Interviewer: The site on this nucleotidyltransferase domain-containing protein, from Lachnospiraceae, poses a mixed chemical problem. Charged helix side chains sit beside strands and loops rich in nonpolar ones, so a binder has to answer both within one small surface. The binder here is a nanobody, and both chains are numbered sequentially.
Target sequence: MKSKNNILELIKEQISLFDPFESAYLFGSAINPNLIHHDIDILIIYTKYSQEIEDSLKKVTEKLGETIDLPIDLTALSIREEQDTAFLEKIEPHYLKIK
Starting nanobody: QVQLVESGGGLVQPGGSLRLSCAASGSISSFQSMGWYRQAPGEQRESVASMQKFGSTYYADSVKGRFTISRDNAKNTVALQMNSLKPEDTAVYYCHARLFSSGRVYDYWGQGTQVTVSS

Predicted structure:
Amino acid sequence: MKSKNNILELIKEQISLFDPFESAYLFGSAINPNLIHHDIDILIIYTKYSQEIEDSLKKVTEKLGETIDLPIDLTALSIREEQDTAFLEKIEPHYLKIK
Amino acid sequence: QVQLVESGGGLVQPGGSLRLSCAASGSISSFQSMGWYRQAPGEQRESVASMQKFGSTYYADSVKGRFTISRDNAKNTVALQMNSLKPEDTAVYYCHARLFSSGRVYDYWGQGTQVTVSS
């Protein structure tokens, strides 16, 4: 696997896939130097769950899965859920902002 | 492979209640969502209610205020409490789970359980 900057660049080539979401982050073993690199973890934060969000999550998963050789695992949560779980705080500083 | 097993369907009079339950063979905490769809004869399958991995819920407008989705992590189940049932709620109800893994979307479906609301 190429460097984490190369992975982020590949994702950003398809940045419009992320338009329906509030924010998105790359995290996990692909960008954490202390972990063995096995997969690519993407965190998506949306405002309110809807059929559009569900369809968009599927589209992101499938489109990025077509272009990136490593397994992609997607985790999605609302703004409220991120606040309640402190998900970003718990993975700090090992994430890169996609959007 | 994940298996979903539904229970709790049946015949009920208008205004009555039923509770559907769905037991999963795998840990439900790994799914992005679990929920319920329904299909009446001649209609397309529609989403009724779902619960996201971290607790957000969705309800179709037609069931809001009458149906409540819940999960029990200890029993590895998701339930749908259906109150104030109407004849238009008559359908086959399907448990559904979605997992995003390895660049793929996995959709798992139960076999369906019949709910009939009739006097």
What does the site look like residue by residue?

Designer: On the helices, the target shows acidic E54, E62 and E81, with basic K58 among them. Its strands and loops add I42, L74 and L77, then I68, L70, P71 and I72. Y46 and Y49 offer aromatic rings. Nobody has measured affinity here: the structures and the outcomes alike are computed predictions.

Interviewer: Take the first mutant, F54M. What does F54 do in the starting template?

Designer: F54 is in CDR2, the second binding loop. The model doesn't place the starting nanobody reliably, so no contact can be assigned to F54. The mutant is inferior by the score, and the template stays as it is. M54 has no dependable placement either, so the contacts don't explain the drop. All one can say is that a flexible, nonpolar chain replaces an aromatic ring.

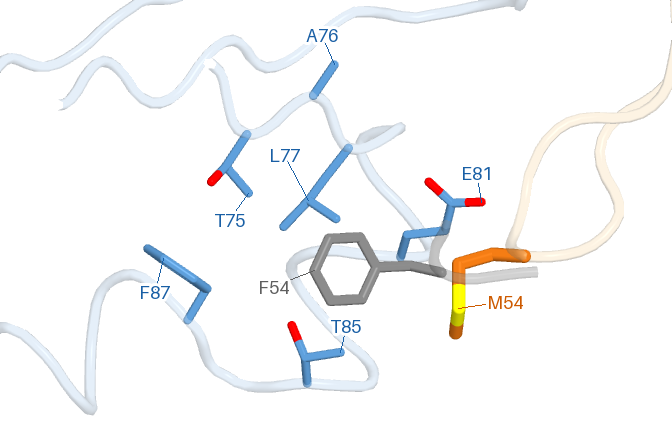
Close-up of F54M with target residues T75, L77 and E81 among those drawn; the old side chain is gray, the new one orange and the target's residues blue. Throughout, dashed lines are the polar contacts of just the one model drawn; some don't hold up in repeat predictions, and the text doesn't count them.

Interviewer: Next is R98N+G103D, both in CDR3, the third binding loop. What is at stake?

Designer: R98 carries a positive charge and G103 has no side chain, but neither has a trustworthy contact in this template. The double mutant ranks lower, so the template is unchanged. The new pose is just as uncertain. The pair removes a positive charge and adds a negative one, which may suit an acid-rich site poorly, but the two effects can't be separated.

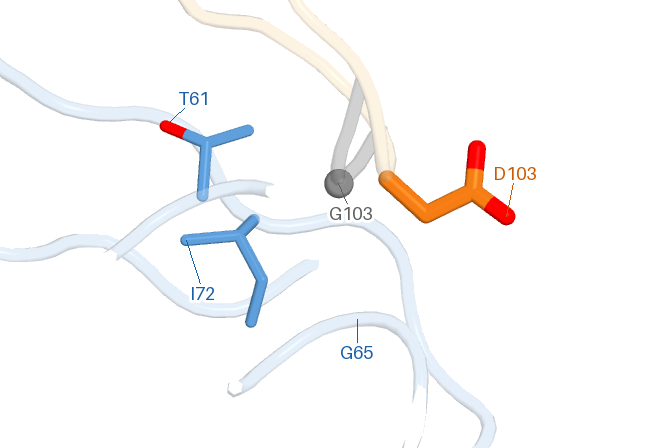
Close-up of G103D with target residues T61, G65 and I72.

Interviewer: And S56F, back in CDR2?

Designer: S56 is small and polar, again without a reliable contact to report. The substitution is predicted to impair binding, and the template is kept. F56 brings a large aromatic group, yet its position remains unclear as well, so the model gives no structural reason.

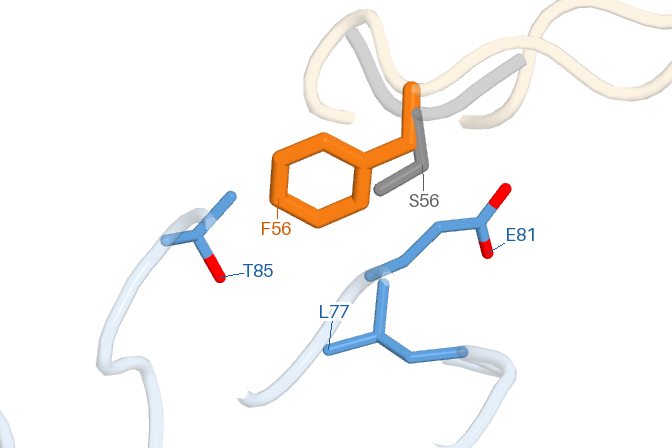
Close-up of S56F with target residues L77, E81 and T85, the old binder laid onto the new pose.

Interviewer: The next mutant is S50R, also in CDR2. What does S50 contribute?

Designer: Nothing that can be read from the model, as the binder's pose is still unsettled. The mutant scores far above the template and replaces it, so R50 is carried forward. The complex now has a confident pose, in which R50 lies against the target's E54. Opposite charges probably favor that pairing.

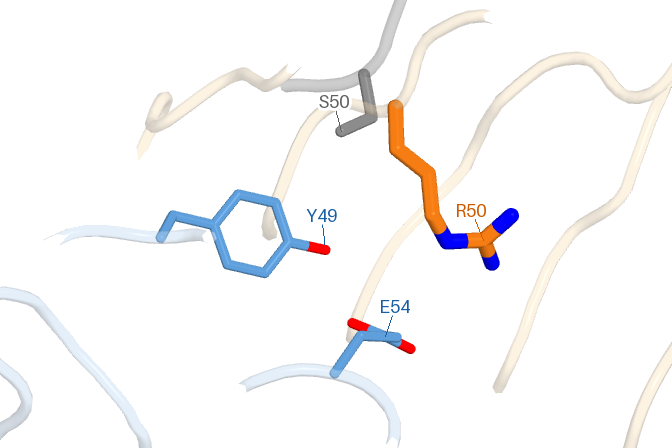
Close-up of S50R with target residues Y49 and E54.

Interviewer: F54M comes up again, now on the template with R50. Does F54 have a visible role this time?

Designer: Yes. F54 rests against T75, L77 and E81 of the target. The substitution is predicted to be strongly damaging, and F54 stays. With M54 the confident pose is gone. Methionine is nonpolar too, so the loss of the aromatic ring is the likelier cause.

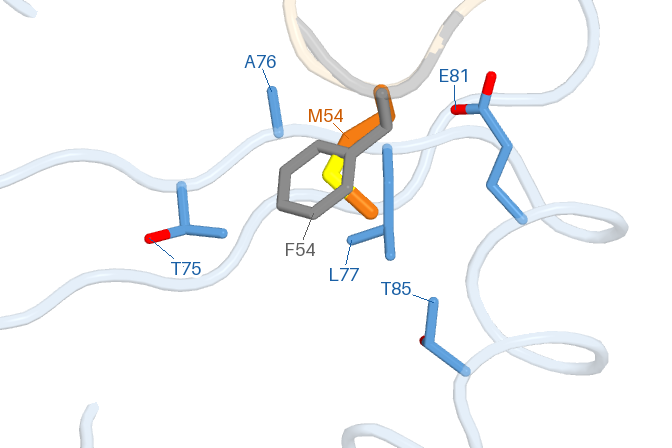
Close-up of F54M with target residues T75, L77 and E81 among those drawn, the variant laid onto the earlier design's pose.

Interviewer: What about R50S+Y58T?

Designer: R50 sits against the target's E54. Y58, at the end of CDR2, covers target residues Y49, S50 and Q51 and hydrogen-bonds to Q51. The double mutant ranks far lower, and the template keeps both residues. Neither new side chain has a dependable contact. R50S by itself undoes the earlier gain, since it restores the starting residue; what Y58T adds to the damage can't be told from this pair.

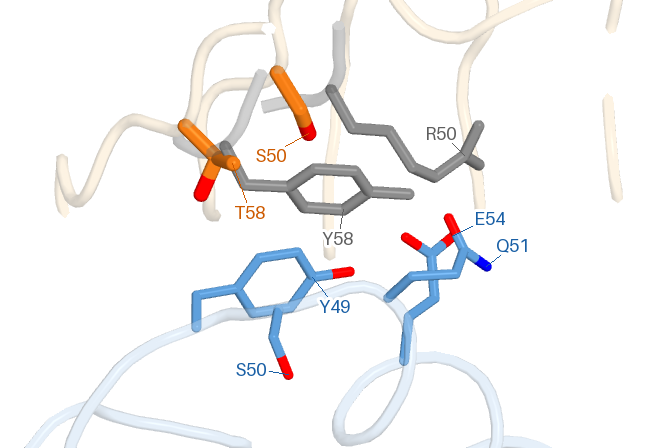
Close-up of Y58T and R50S with target residues Y49, S50, Q51 and E54.

Interviewer: Now F100H, in CDR3. What surrounds F100?

Designer: Its ring is set among the target's L57, K58, T61 and L74. The mutant is inferior by the score, so F100 remains in the template. The nanobody also takes up a different pose, where H100 touches F27, D41, T75 and F87 of the target and hydrogen-bonds to D41 and T75. Histidine is more polar than phenylalanine, so it is probably a poorer match for the nonpolar L57 and L74.

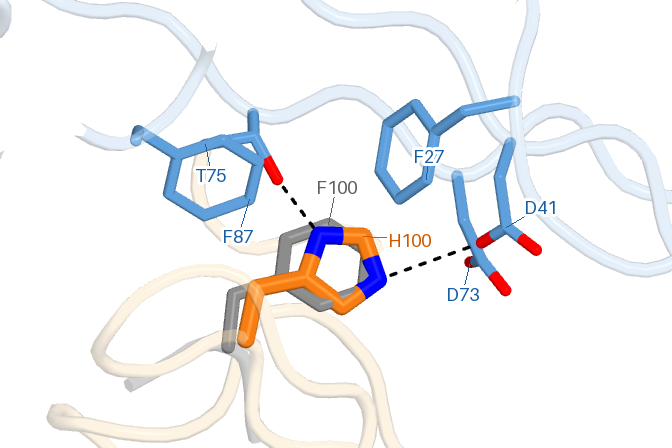
Close-up of F100H with target residues F27, D41, D73, T75 and F87, the old binder laid onto the new pose.

Interviewer: G103S puts a small side chain where there is none. What does G103 do?

Designer: It forms a backbone-to-backbone hydrogen bond with the target's I72. The serine mutant scores far below the template, which keeps its glycine. No reliable pose survives, so that hydrogen bond can't be counted on. One possible reason is that serine's polar group gains little beside a nonpolar residue such as I72.

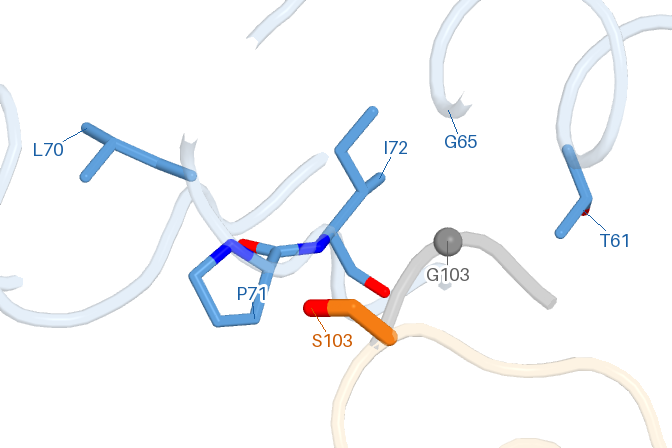
Close-up of G103S with target residues T61, G65, L70, P71 and I72, the variant laid onto the earlier design's pose.

Interviewer: Then Q52W, in CDR2 again.

Designer: Q52 lies against the target's Y49. Tryptophan could in principle stack on that ring, but the substitution is predicted to be severely damaging, and Q52 stays. The model finds no settled place for W52. Its bulk is the likely problem.

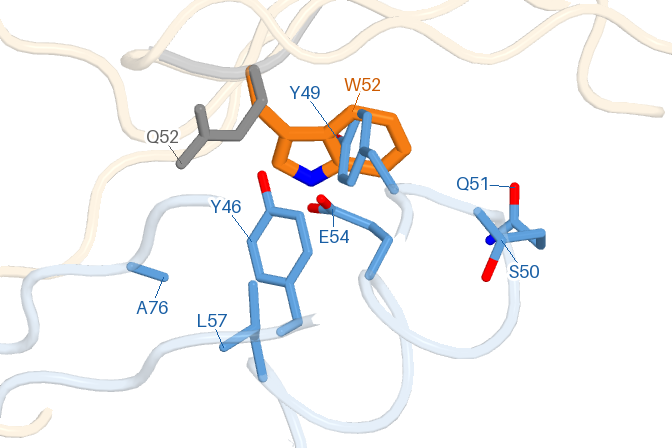
Close-up of Q52W with target residues Y46, Y49, E54 and L57 among those drawn, the variant laid onto the earlier design's pose.

Interviewer: How about S102G, next door to G103?

Designer: S102 leans on the target's P71. The substitution is predicted to be tolerated: the score is about level with the template's, which isn't replaced. G102 loses the touch on P71 but is modelled with a backbone-to-backbone hydrogen bond to I72. That exchange may be why so little changes.

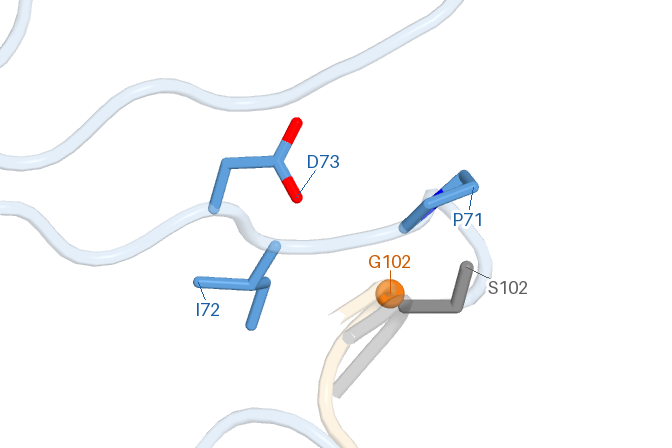
Close-up of S102G with target residues P71, I72 and D73.

Interviewer: F54Y+R98W keeps a ring at 54 and swaps a charge for a ring at 98. What do the old residues touch?

Designer: F54 contacts the target's T75, L77 and E81. R98 forms a salt bridge with E54, although the like-charged K58 is close by. The double mutant ranks lower, and neither substitution is carried forward. Y54 keeps T75 and L77 but loses E81. W98 hydrogen-bonds to E54 and covers L57, K58 and T61, while the binder's F100 gives up L57, K58 and L74 and picks up I72. S56 gains a hydrogen bond to Y46. The lost salt bridge and the displaced F100 may both count, but the pair doesn't show which substitution costs more.

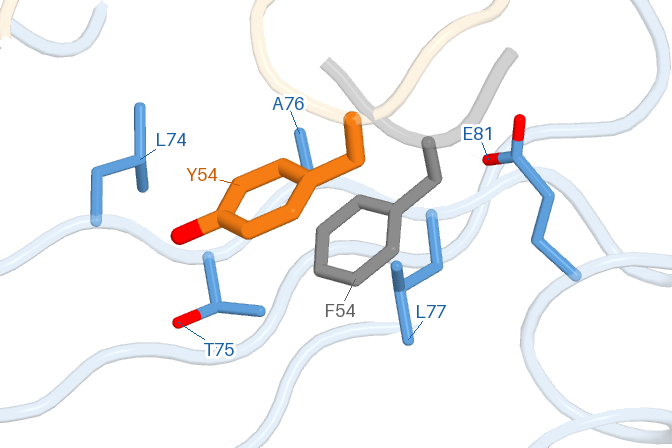
Close-up of F54Y with target residues L74, T75, A76, L77 and E81.

Interviewer: S102T keeps the hydroxyl and adds a methyl group. Does the template's S102 have room for it?

Designer: S102 makes only that light contact with the target's P71. Even so, the threonine mutant scores far below the template, and S102 stays. The confident pose disappears. As glycine is tolerated here, the added bulk is the likeliest culprit.

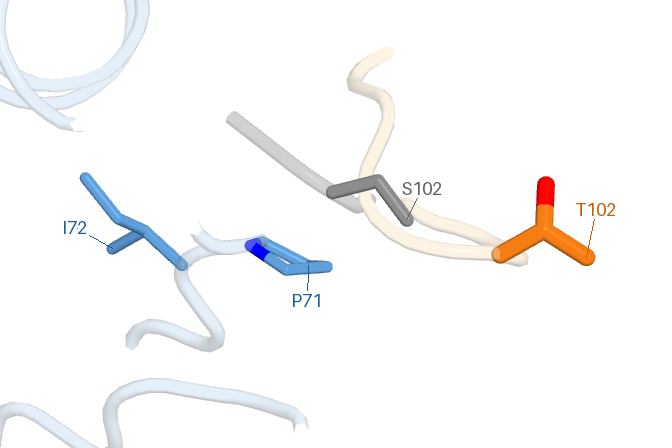
Close-up of S102T with target residues P71 and I72, the variant laid onto the earlier design's pose.

Interviewer: With R50L, the side chain stays fairly long but loses its charge.

Designer: That makes it a useful test of R50, which sits against the target's E54. The mutant is far inferior by the score, so R50 is retained. L50 has no trustworthy contact. Leucine can't offer E54 an opposite charge, which is probably what matters.

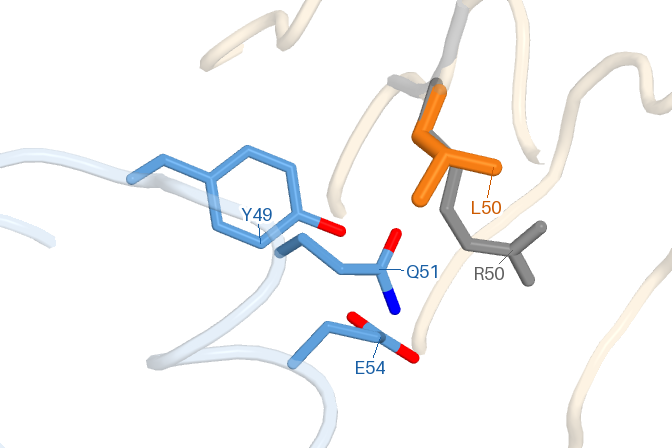
Close-up of R50L with target residues Y49, Q51 and E54, the variant laid onto the earlier design's pose.

Interviewer: Next comes S56A+F100M, one substitution in each loop.

Designer: S56 touches the target's Y49 and hydrogen-bonds to E81 through both its backbone and its side chain. F100 packs among L57, K58, T61 and L74. Together the substitutions are predicted to impair binding, and the template is unchanged. The pose shifts: A56 now meets K58, and M100 meets E81 and T85. The pair removes a hydroxyl and an aromatic ring, and the blame can't be divided between them.

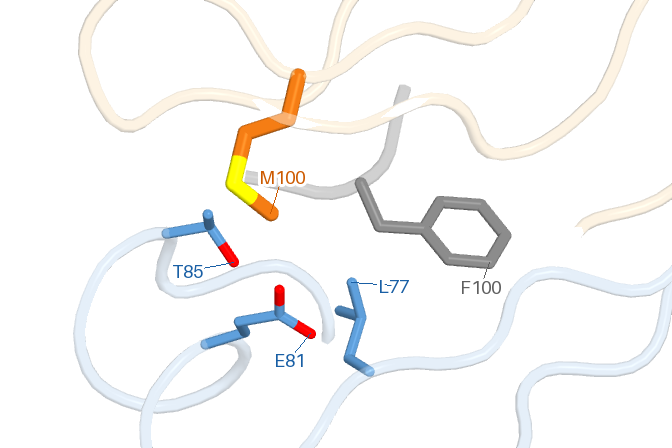
Close-up of F100M with target residues L77, E81 and T85, the old binder laid onto the new pose.

Interviewer: Y58I changes Y58 on its own. What does the template stand to lose?

Designer: The contacts with target residues Y49, S50 and Q51, and the hydrogen bond to Q51. The substitution is predicted to be highly damaging, so Y58 stays. I58 has no dependable placement. Isoleucine has neither the ring nor the hydroxyl, and either loss could contribute.

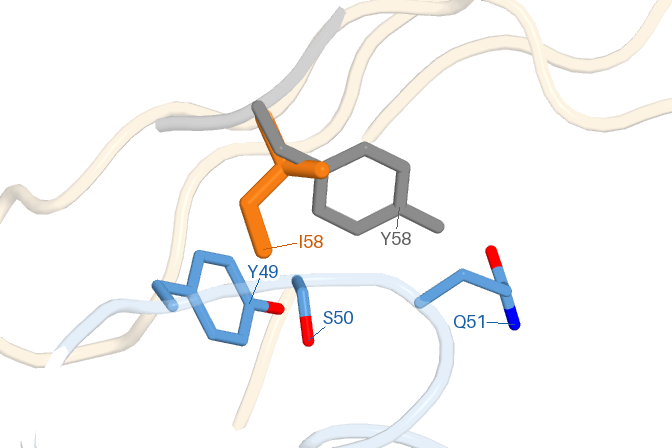
Close-up of Y58I with target residues Y49, S50 and Q51, the variant laid onto the earlier design's pose.

Interviewer: S56T looks like a gentler change, since the hydroxyl is still there.

Designer: S56 has its contact with the target's Y49 and its two hydrogen bonds to E81. Yet the mutant ranks far lower than the template, which keeps serine. The confident pose is lost. Because threonine retains the hydroxyl, its extra bulk is the probable reason.

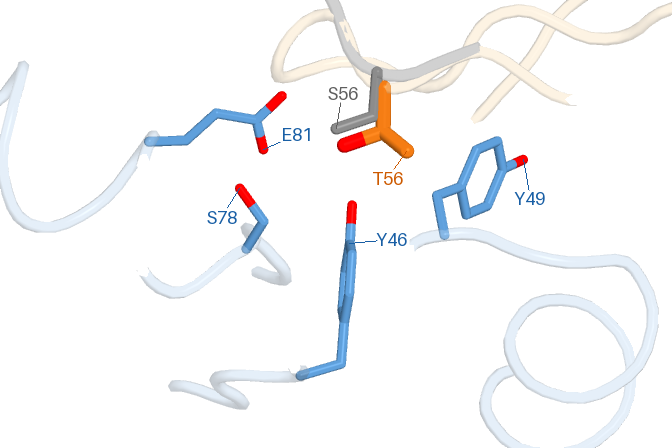
Close-up of S56T with target residues Y46, Y49, S78 and E81, the variant laid onto the earlier design's pose.

Interviewer: Now Q52A+G103L: one side chain shrinks, the other appears.

Designer: Q52 lies against the target's Y49, and G103 shares its backbone hydrogen bond with I72. The double mutant is far superior by the score and becomes the new template, carrying both substitutions. A52 still touches Y49. L103 keeps the backbone bond and reaches L64, G65, I68 and I72. Elsewhere, the binder's Q32 hydrogen-bonds to E54, R98 packs against K58, and the backbone of S102 hydrogen-bonds to D73. Leucine's nonpolar contacts plausibly help, but neither substitution is tested alone, so the gain belongs to the pair.

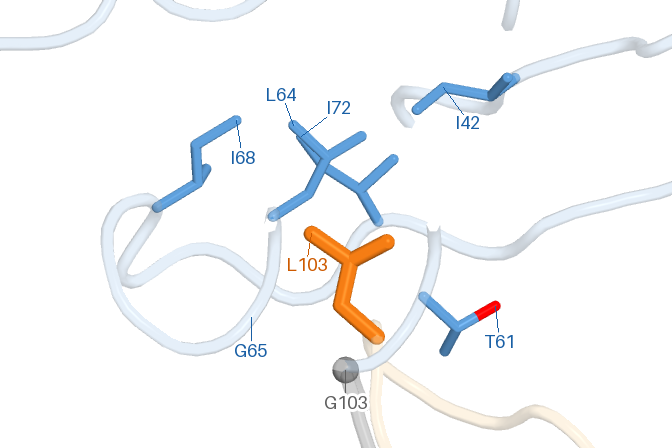
Close-up of G103L with target residues I42, T61, L64, G65, I68 and I72.

Interviewer: On that new template, what about S56N+S102R?

Designer: S56 still touches the target's Y49 and makes both hydrogen bonds to E81. S102 has P71 and its backbone bond to D73. The double mutant scores far below the template, and both serines stay. Neither N56 nor R102 has a reliable contact. Both are larger than serine, which may be the trouble, though the pair can't show which does more harm.

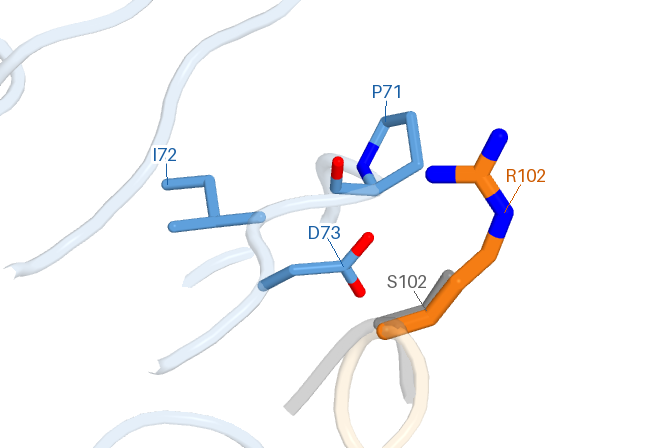
Close-up of S102R with target residues P71, I72 and D73, the variant laid onto the earlier design's pose.

Interviewer: So which design stands as the overall best?

Designer: The template with S50R, Q52A and G103L. It ranks far above the starting nanobody, and its modelled interface is confident.
Best design: QVQLVESGGGLVQPGGSLRLSCAASGSISSFQSMGWYRQAPGEQRESVARMAKFGSTYYADSVKGRFTISRDNAKNTVALQMNSLKPEDTAVYYCHARLFSSLRVYDYWGQGTQVTVSS

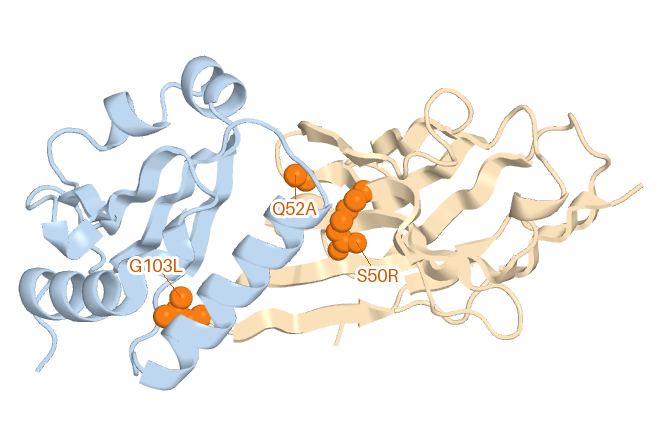
The whole complex, with the target in pale blue, the binder in pale orange and the side chains that differ from the start, R50, A52 and L103, as orange spheres.

Interviewer: What, then, does this target want from a binder?

Designer: The predictions favor positive charge facing the target's E54. R50 is the clearest case: serine and leucine both fail there, and the final model shows a salt bridge. R98 makes another, but its replacements come only in pairs, so its own value is less certain. Q32 and S33 add hydrogen bonds to E54.

The nonpolar patches call for rings. At 54, phenylalanine is favored over methionine, while tyrosine is tried only alongside R98W. At 100, phenylalanine suits L57 and L74 better than histidine does; methionine also does worse, but in a pair. Y58 should stay aromatic to cover Y49, S50 and Q51.

Other positions need restraint. S56 is best left as serine beside Y49 and E81: threonine is damaging, and no other replacement helps. Position 102 should stay small, with serine or glycine, near P71. At 52, tryptophan is to be avoided, while alanine is accepted in the pair with G103L. At 103, serine is damaging, whereas leucine fits the nonpolar pocket of L64, I68 and I72 as part of that same pair.

In short, the predictions favor a positive charge for E54, aromatic rings at 54, 58 and 100, a nonpolar side chain at 103, and little bulk at 52, 56 and 102.